Biochemist: The target is an endodeoxyribonuclease, with the sequence: MIDLHYTILGDPRTKKNHTMIAGTGRRCPTCGKPEKQWVRQGQAHDVYASAALWQLRPAPETPINVPVNVCCAFYMKTHRRVDLLNLLATIDDLLVEAGVLADDNSCIVVGHDGSRVMYDKQRPRVEIAITAQ

The starting minibinder is: QSDEELYREAKKALDEAKRLAKNKNEARRDAIARAMIKLKDIFDDFAEENGIDFDDDNESKKKKYPYAYKFFEILQEMKKIMDEFLNQ

Predicted structure:
């Protein structure tokens, strides 16, 4: 029976560029459209990800490849606006990269029931519970 | 707090991380990871407060906050240290 828990310390971040970099105003020199309209996974995200991967140890000996629910409690450092779906996508990607999940498709991640945004300035973090379905 | 003060603190943390990384010790590696997490949060707060996107090539911000860009380089060096731990 799968019942895994992880804590990722640090202020939760997304890799979505258009929500992460408000007000830069940079535009494509060819078409004039804002360049921040698509995901830009820059070096700043990579720092969060490296620390997160360290904290997602130990992974299971075999990555989970059966249906699970991935419940995430995001304890934000500030009351800034955040997109819960982008936060969840970031965690799913990290869980795959860490070898906790084999993939994040609908045959494995069947839900994120109970996931929510919370606030804790003193100890920002993500609490992750992965349970069998 | 100025970007120069933030840079000096990050430089001290990096120097300590390099010293701690000389031995394979799980507690030392955890200490380095925790230091990197704390510095990242401080860095993100400063960048947000001052409208800085370190993934952009913004010459005006680089001139106004030269030490904040050096701080960002320190974070990248700490990330390299952590990446090596992950590959062992």
């Amino acid at each position: 029976m799968i019942d895994l828990h992880y804590t990722i310390l640090g202020d939760p971040r997304t890799k979505k560029n258009h929500t992460m970099i408000a007000g830069t105003g940079r535009r494509c020199p060819t078409c004039g459209k804002p360049e921040k309209q698509w995901v830009r996974q820059g070096q700043a995200h990579d720092v969060y990800a490296s620390a997160a991967l360290w904290q997602l140890r130990p992974a299971p000996e075999t990555p989970i490849n059966v249906p699970v629910n991935v419940c995430c409690a995001f304890y934000m450092k500030t009351h800034r606006r955040v997109d819960l779906l982008n936060l969840l996508a970031t965690i799913d990607d990290l869980l795959v990269e860490a070898g906790v999940l084999a993939d994040d498709n609908s045959c494995i991640v069947v839900g994120h029931d109970g996931s929510r945004v919370m606030y804790d300035k003193q100890r920002p973090r993500v609490e992750i519970a992965i349970t069998a379905q | 707090q100025s970007d120069e003060e933030l840079y000096r603190e990050a430089k001290k943390a990096l120097d300590e991380a390099k010293r701690l990384a000389k031995n394979k010790n799980e507690a030392r590696r955890d200490a380095i990871a925790r230091a990197m997490i704390k510095l990242k949060d401080i860095f993100d707060d400063f960048a947000e407060e001052n409208g800085i996107d370190f993934d952009d090539d913004n010459e005006s911000k680089k001139k106004k906050y030269p030490y904040a860009y050096k701080f960002f380089e320190i974070l990248q060096e700490m990330k390299k240290i952590m990446d090596e731990f992950l590959n062992q």

Structural biologist: However plausible, the structures and binding effects here are all computed, not measured.

Biochemist: What does D41N, in the binder's second helix, do?

Structural biologist: Computed binding goes down sharply. Asp41 lies against target Asp11 and hydrogen-bonds to its backbone, whereas the asparagine variant cannot be placed reliably. The side chains are similar in size, so the charged carboxylate, a stronger hydrogen-bond acceptor, probably matters.

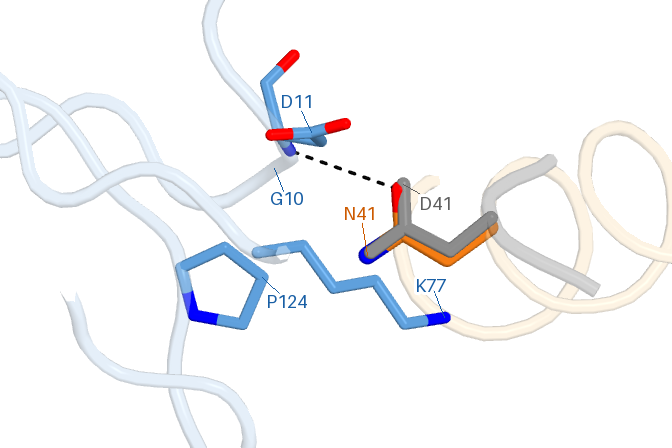
D41N, with the old side chain gray, the new one orange, and target Gly10, Asp11, Lys77 and Pro124 blue. Each close-up shows one of several predicted models, with close polar atoms joined by dashes; a bond that most other predictions lack is treated as absent in the text.

Biochemist: And R29H, earlier in that helix?

Structural biologist: It comes out behind in the prediction. Both side chains touch target Trp54, so the contacts don't explain the drop. Perhaps the longer arginine covers the ring better.

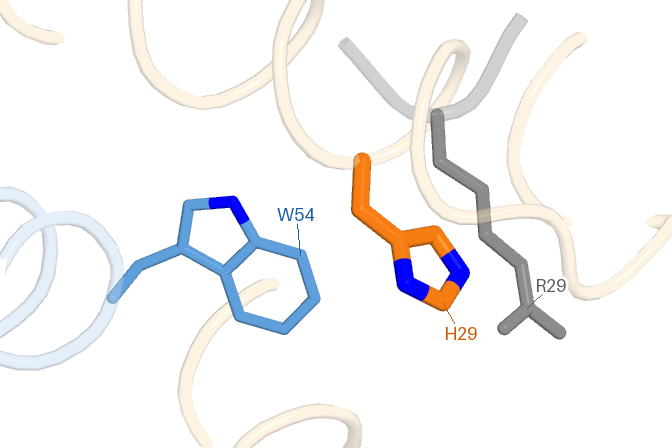
R29H beside target Trp54.

Biochemist: What about L75P, in the fourth helix?

Structural biologist: The calculation strongly disfavors it. Leu75 only grazes target Val47, yet proline leaves no convincing complex. Lacking a backbone amide hydrogen, it likely distorts the helix.

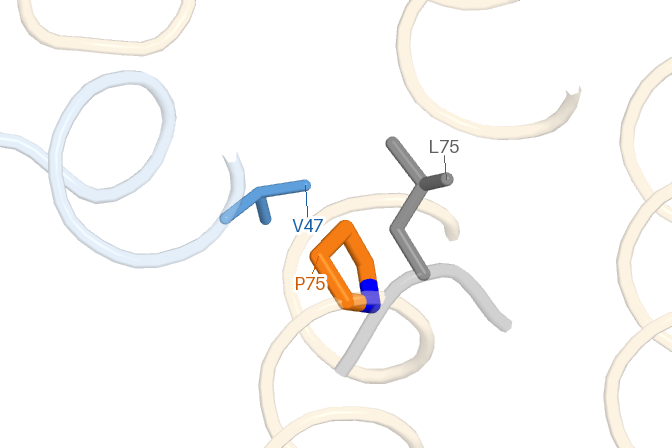
L75P near target Val47.

Biochemist: How does E26K fare in the second helix?

Structural biologist: Predicted affinity decreases greatly. Glu26 rests on target Trp54 and forms a salt bridge with target Arg57. With lysine the binding arrangement becomes uncertain, plausibly because attraction turns into repulsion.

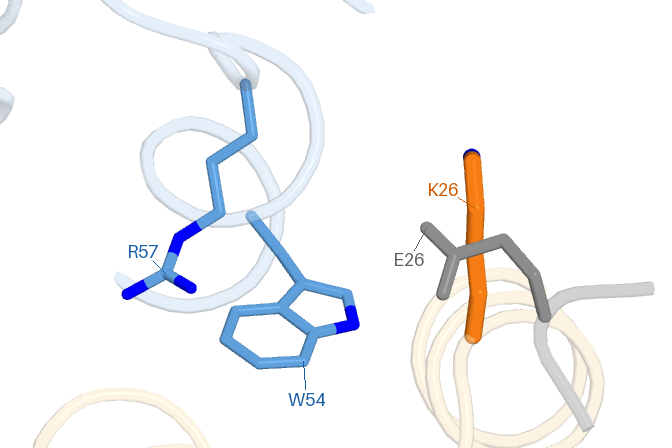
E26K with target Trp54 and Arg57.

Biochemist: And Q76L, in the fourth helix?

Structural biologist: Computed binding goes up, making this the running best. Leucine gives up glutamine's hydrogen bond to the backbone of target Gln43 but still sits against that residue. Its nonpolar surface may be cheaper to bury than an amide.

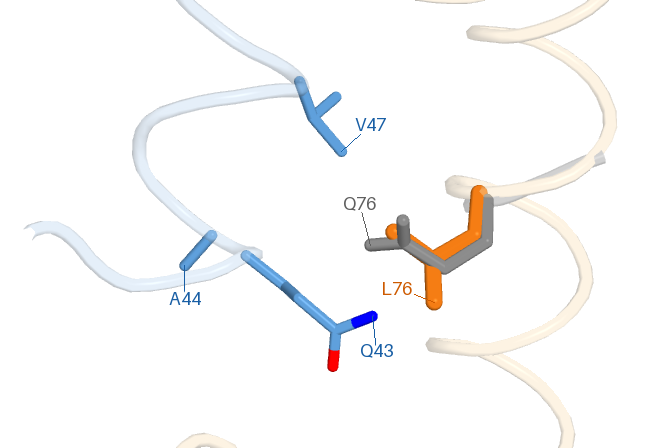
Q76L with target Gln43, Ala44 and Val47.

Biochemist: What happens with D44W, in the second helix?

Structural biologist: The predicted effect is strongly negative. Asp44 forms a salt bridge with target Arg13, and the tryptophan variant has no dependable placement. Lost charge pairing, added bulk or both could be responsible.

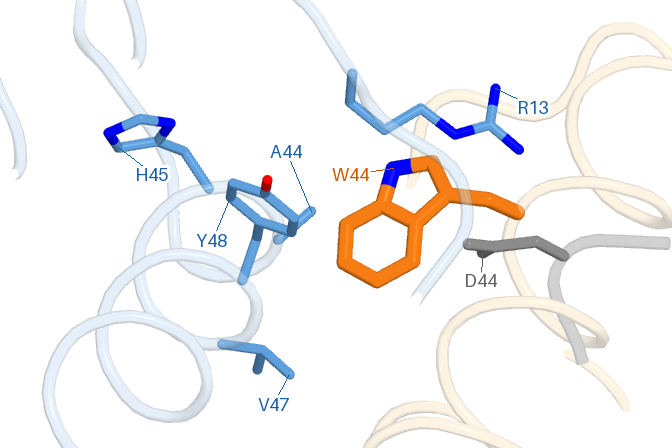
D44W among target Arg13, Ala44, His45, Val47 and Tyr48.

Biochemist: Does D53N, in a binder loop, change anything?

Structural biologist: Computed binding stays about level, and Asp53 is retained. It only brushes target Lys16, and asparagine makes no lasting contact, so little seems to depend on this charge.

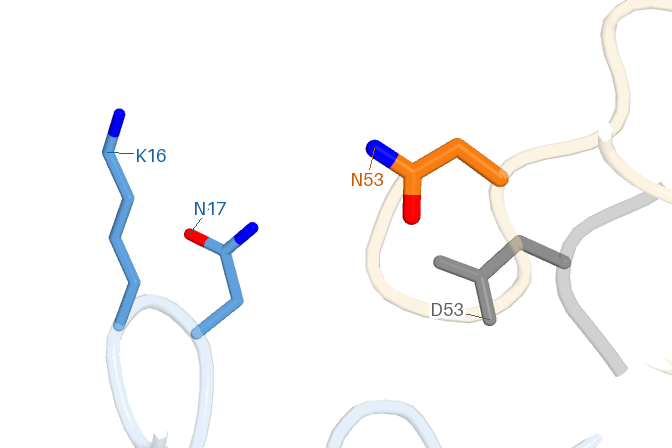
D53N near target Lys16 and Asn17.

Biochemist: What about M82K, in the fourth helix?

Structural biologist: It comes out far behind in the prediction. Met82 presses against target Trp54, while lysine yields no trustworthy complex. Burying a charge in that hydrophobic contact is probably costly.

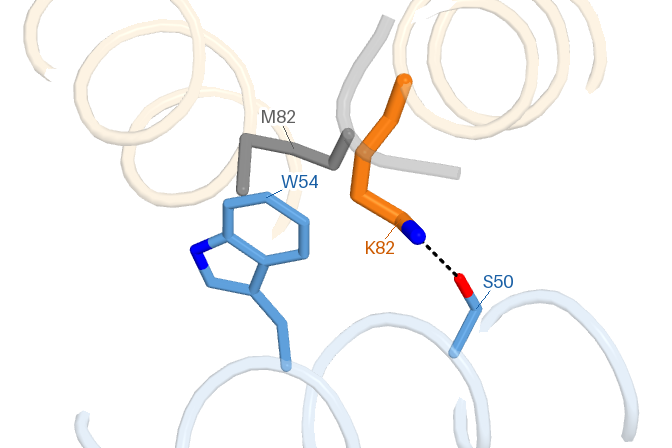
M82K with target Ser50 and Trp54.

Biochemist: And the round with A33N, in the second helix?

Structural biologist: Predicted affinity increases, and it joins Q76L in the running best. Alanine touches target Trp54. Asparagine keeps that contact, reaches target Ala51 and hydrogen-bonds to its backbone, which likely repays the cost of burying a polar group.

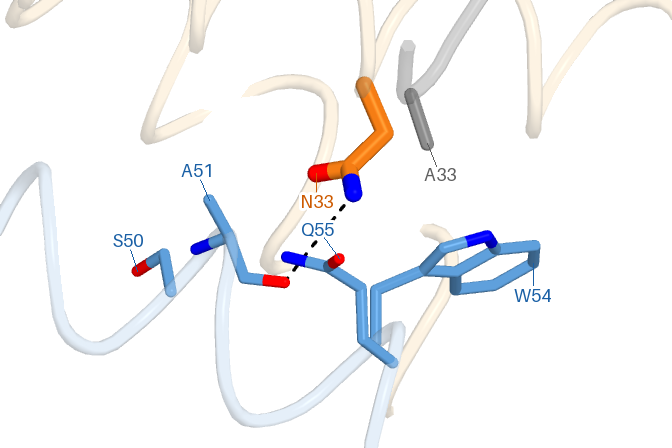
A33N with target Ser50, Ala51, Trp54 and Gln55.

Biochemist: How about E73Q, in the fourth helix?

Structural biologist: The predicted effect is neutral, so it isn't carried forward. Neither side chain consistently reaches the target.

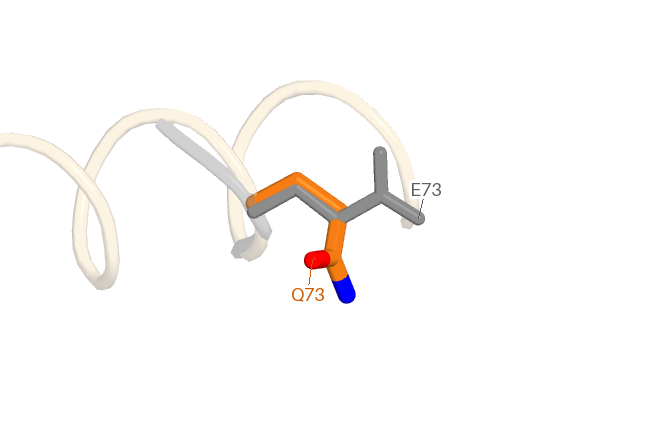
E73Q, with no target residue close enough to show.

Biochemist: What if E48I, in the second helix, comes with L75M, in the fourth?

Structural biologist: The calculation disfavors the pair. Glu48 skims target Arg13 and Arg80, while isoleucine skims target Thr78. Met75 meets target Val47 more fully than leucine does. Binder Lys40 gains contact with target Tyr48, and binder Asp41 trades its bond to the backbone of target Asp11 for a salt bridge with target Lys77. That trade may hurt, but neither substitution can be singled out.

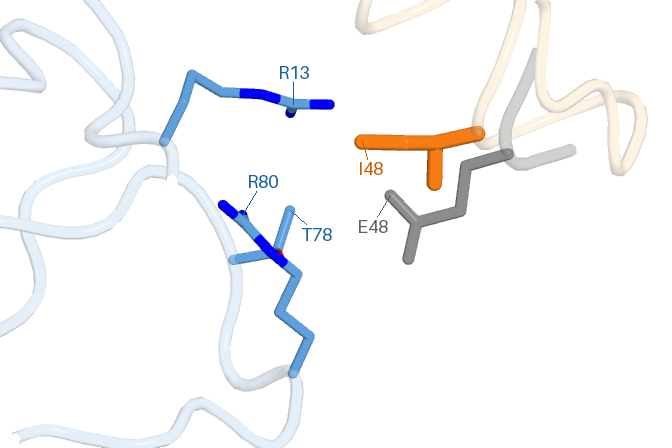
E48I with target Arg13, Thr78 and Arg80.

Biochemist: What does M82L do in the fourth helix?

Structural biologist: Computed binding goes down steeply. Leucine still touches target Trp54, and binder Lys79 gains contact with target Ser50. However, binder Glu26 loses target Trp54 and Arg57, and binder Asp30 loses its hydrogen bond to that tryptophan. Together with M82K, this suggests the site needs methionine's flexible, unbranched shape as well as its nonpolar character.

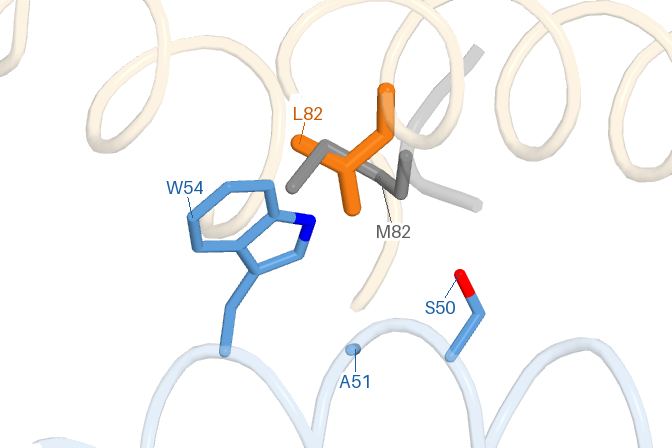
M82L with target Ser50, Ala51 and Trp54.

Biochemist: And I37F in the second helix, with D55G in the loop?

Structural biologist: Predicted affinity decreases substantially. Ile37 contacts target Leu9 and Ala51, and phenylalanine adds target Ile8, Gly10, Tyr48 and Gln55. In the running best, Asp55 touches target His18 and Gly42 and bonds to the backbone of target Gln43, whereas glycine merely grazes target Lys36, Gln37 and Arg40. Binder Leu86 gains target Ser50, but binder Asn33 no longer packs against target Ala51. The ring may crowd its neighbors, or glycine may loosen the loop. Either way, a side chain touching more residues doesn't guarantee a gain.

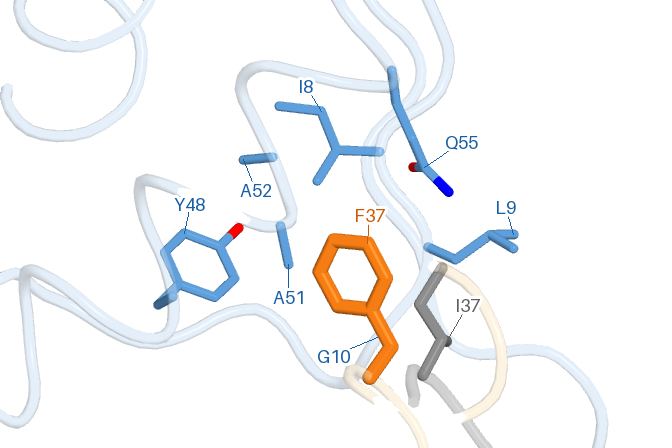
I37F among target Ile8, Leu9, Gly10, Tyr48, Ala51 and Gln55.

Biochemist: What about F72M, in the fourth helix?

Structural biologist: It comes out roughly even in the prediction, and Phe72 stays. Methionine covers the same target residues, Gln43 and Ala44, so a ring seems unnecessary. Binder Asp55 loses its hold on target Gly42 and Gln43 without evident cost.

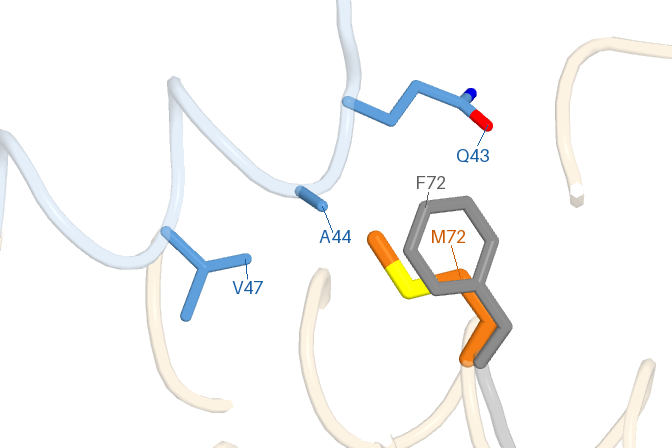
F72M with target Gln43, Ala44 and Val47.

Biochemist: And the loop substitution D55N?

Structural biologist: Predicted affinity is essentially unchanged, so the running best stands. Aspartate's packing and its bond to the backbone of target Gln43 give way to faint contacts with target Arg40, Gln41 and Gly42. Those original interactions appear dispensable.

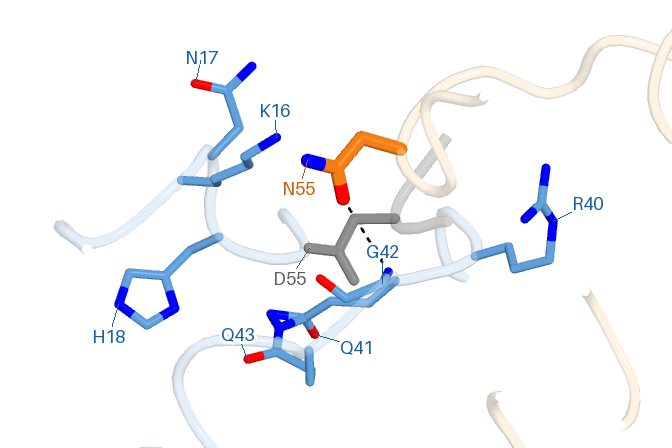
D55N near target His18, Arg40, Gln41, Gly42 and Gln43.

Biochemist: How do K79V and L86K fare together in the fourth helix?

Structural biologist: They are heavily disfavored by the calculation. Lys79 lies along target Asp46 and Val47, while valine meets target Val47 and Ser50. Leu86 covers target Leu53 and Trp54, but lysine scarcely reaches the former. Binder Asp41 again swaps the backbone of target Asp11 for target Lys77, binder Asp44 nears the like-charged target Asp11, and binder Asp55 releases target Gly42 and Gln43. Uncovering the tryptophan is a plausible cause, though the substitutions' effects can't be separated.

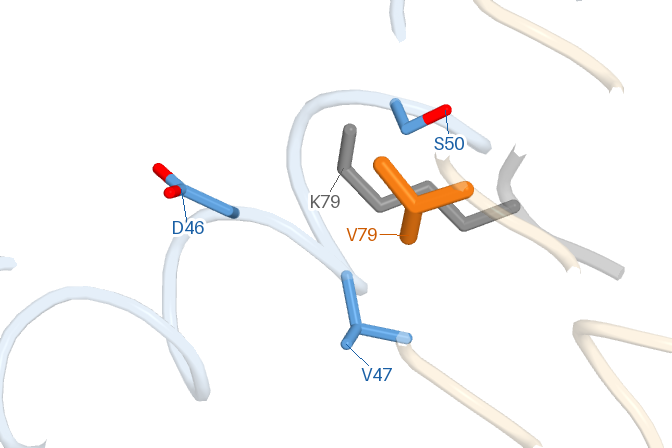
K79V with target Asp46, Val47 and Ser50.

Biochemist: What about F43Y in the second helix, with F54V in the loop?

Structural biologist: The pair comes out ahead in the prediction and enters the running best. Binder Phe43, Tyr43 and Phe54 make no persistent target contact, and Val54 just brushes target Gln43. Elsewhere, binder Asp41 gains target Gly10, and binder Asp55 adds packing and a hydrogen bond with target Gln43, which binder Leu76 stops touching. Binder Lys40 is no longer close to the like-charged target Arg13. The benefit looks indirect and can't be assigned to either substitution.

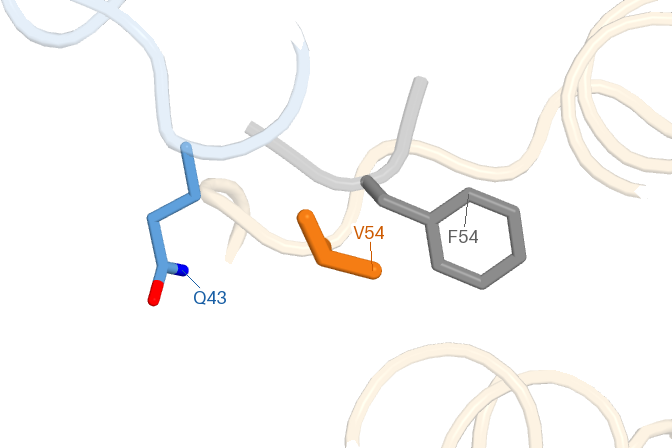
F54V beside target Gln43.

Biochemist: And V54H, at that same loop position?

Structural biologist: Computed binding goes down a long way, so Val54 stays. Valine hardly touches target Gln43, yet the histidine variant can't be positioned with confidence. That slight contact doesn't explain the loss.

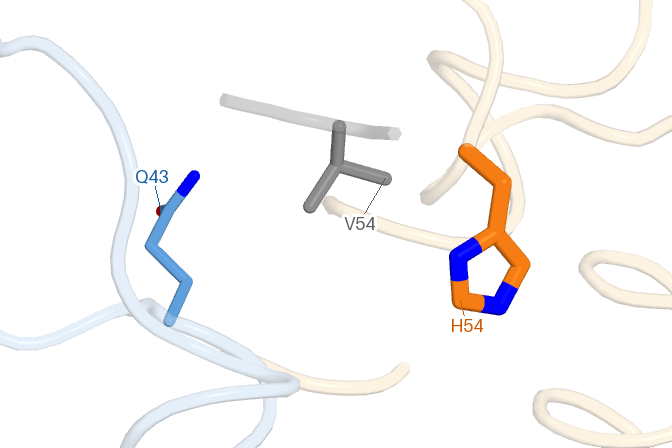
V54H laid onto the earlier design's pose, near target Gln43.

Biochemist: Which design is best overall?

Structural biologist: The one carrying A33N, F43Y, F54V and Q76L. Its predicted binding is far better than the start's, and its interface is confidently modelled. Its sequence is: QSDEELYREAKKALDEAKRLAKNKNEARRDAINRAMIKLKDIYDDFAEENGIDVDDDNESKKKKYPYAYKFFEILLEMKKIMDEFLNQ

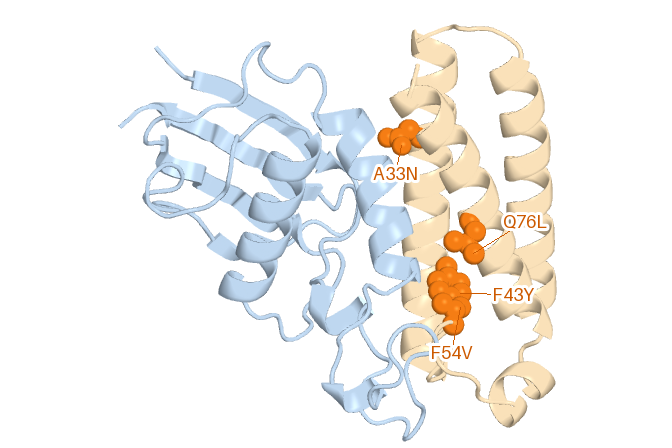
The final complex, with the target pale blue, the binder pale orange, and side chains that differ from the start as orange spheres.

Biochemist: So what does this target want from a binder?

Structural biologist: The predictions favor two helices that enclose target Trp54, using binder Glu26, Arg29, Asn33, Met82, Phe85 and Leu86, with a hydrogen bond from Asp30. Methionine is preferred at binder position 82, and at 33 a small amide that reaches the target backbone. Nonpolar binder residues Met36, Ile37, Phe72 and Leu75 cover the adjoining surface around target Val47 and Ala51, and leucine is favored over glutamine at binder position 76.

They also favor acidic side chains at binder positions 26, 41 and 44, facing target Arg57, the Asp11 backbone and Arg13, respectively. Charge seems to matter little at binder positions 53, 55 and 73, while binder Tyr43 and Val54 are favored as a pair.

The calculations argue against replacing those three interface acids, putting lysine or leucine at binder position 82, proline at 75, or histidine at 29 or 54. They also warn against gaining contacts at one position while neighbors lose theirs.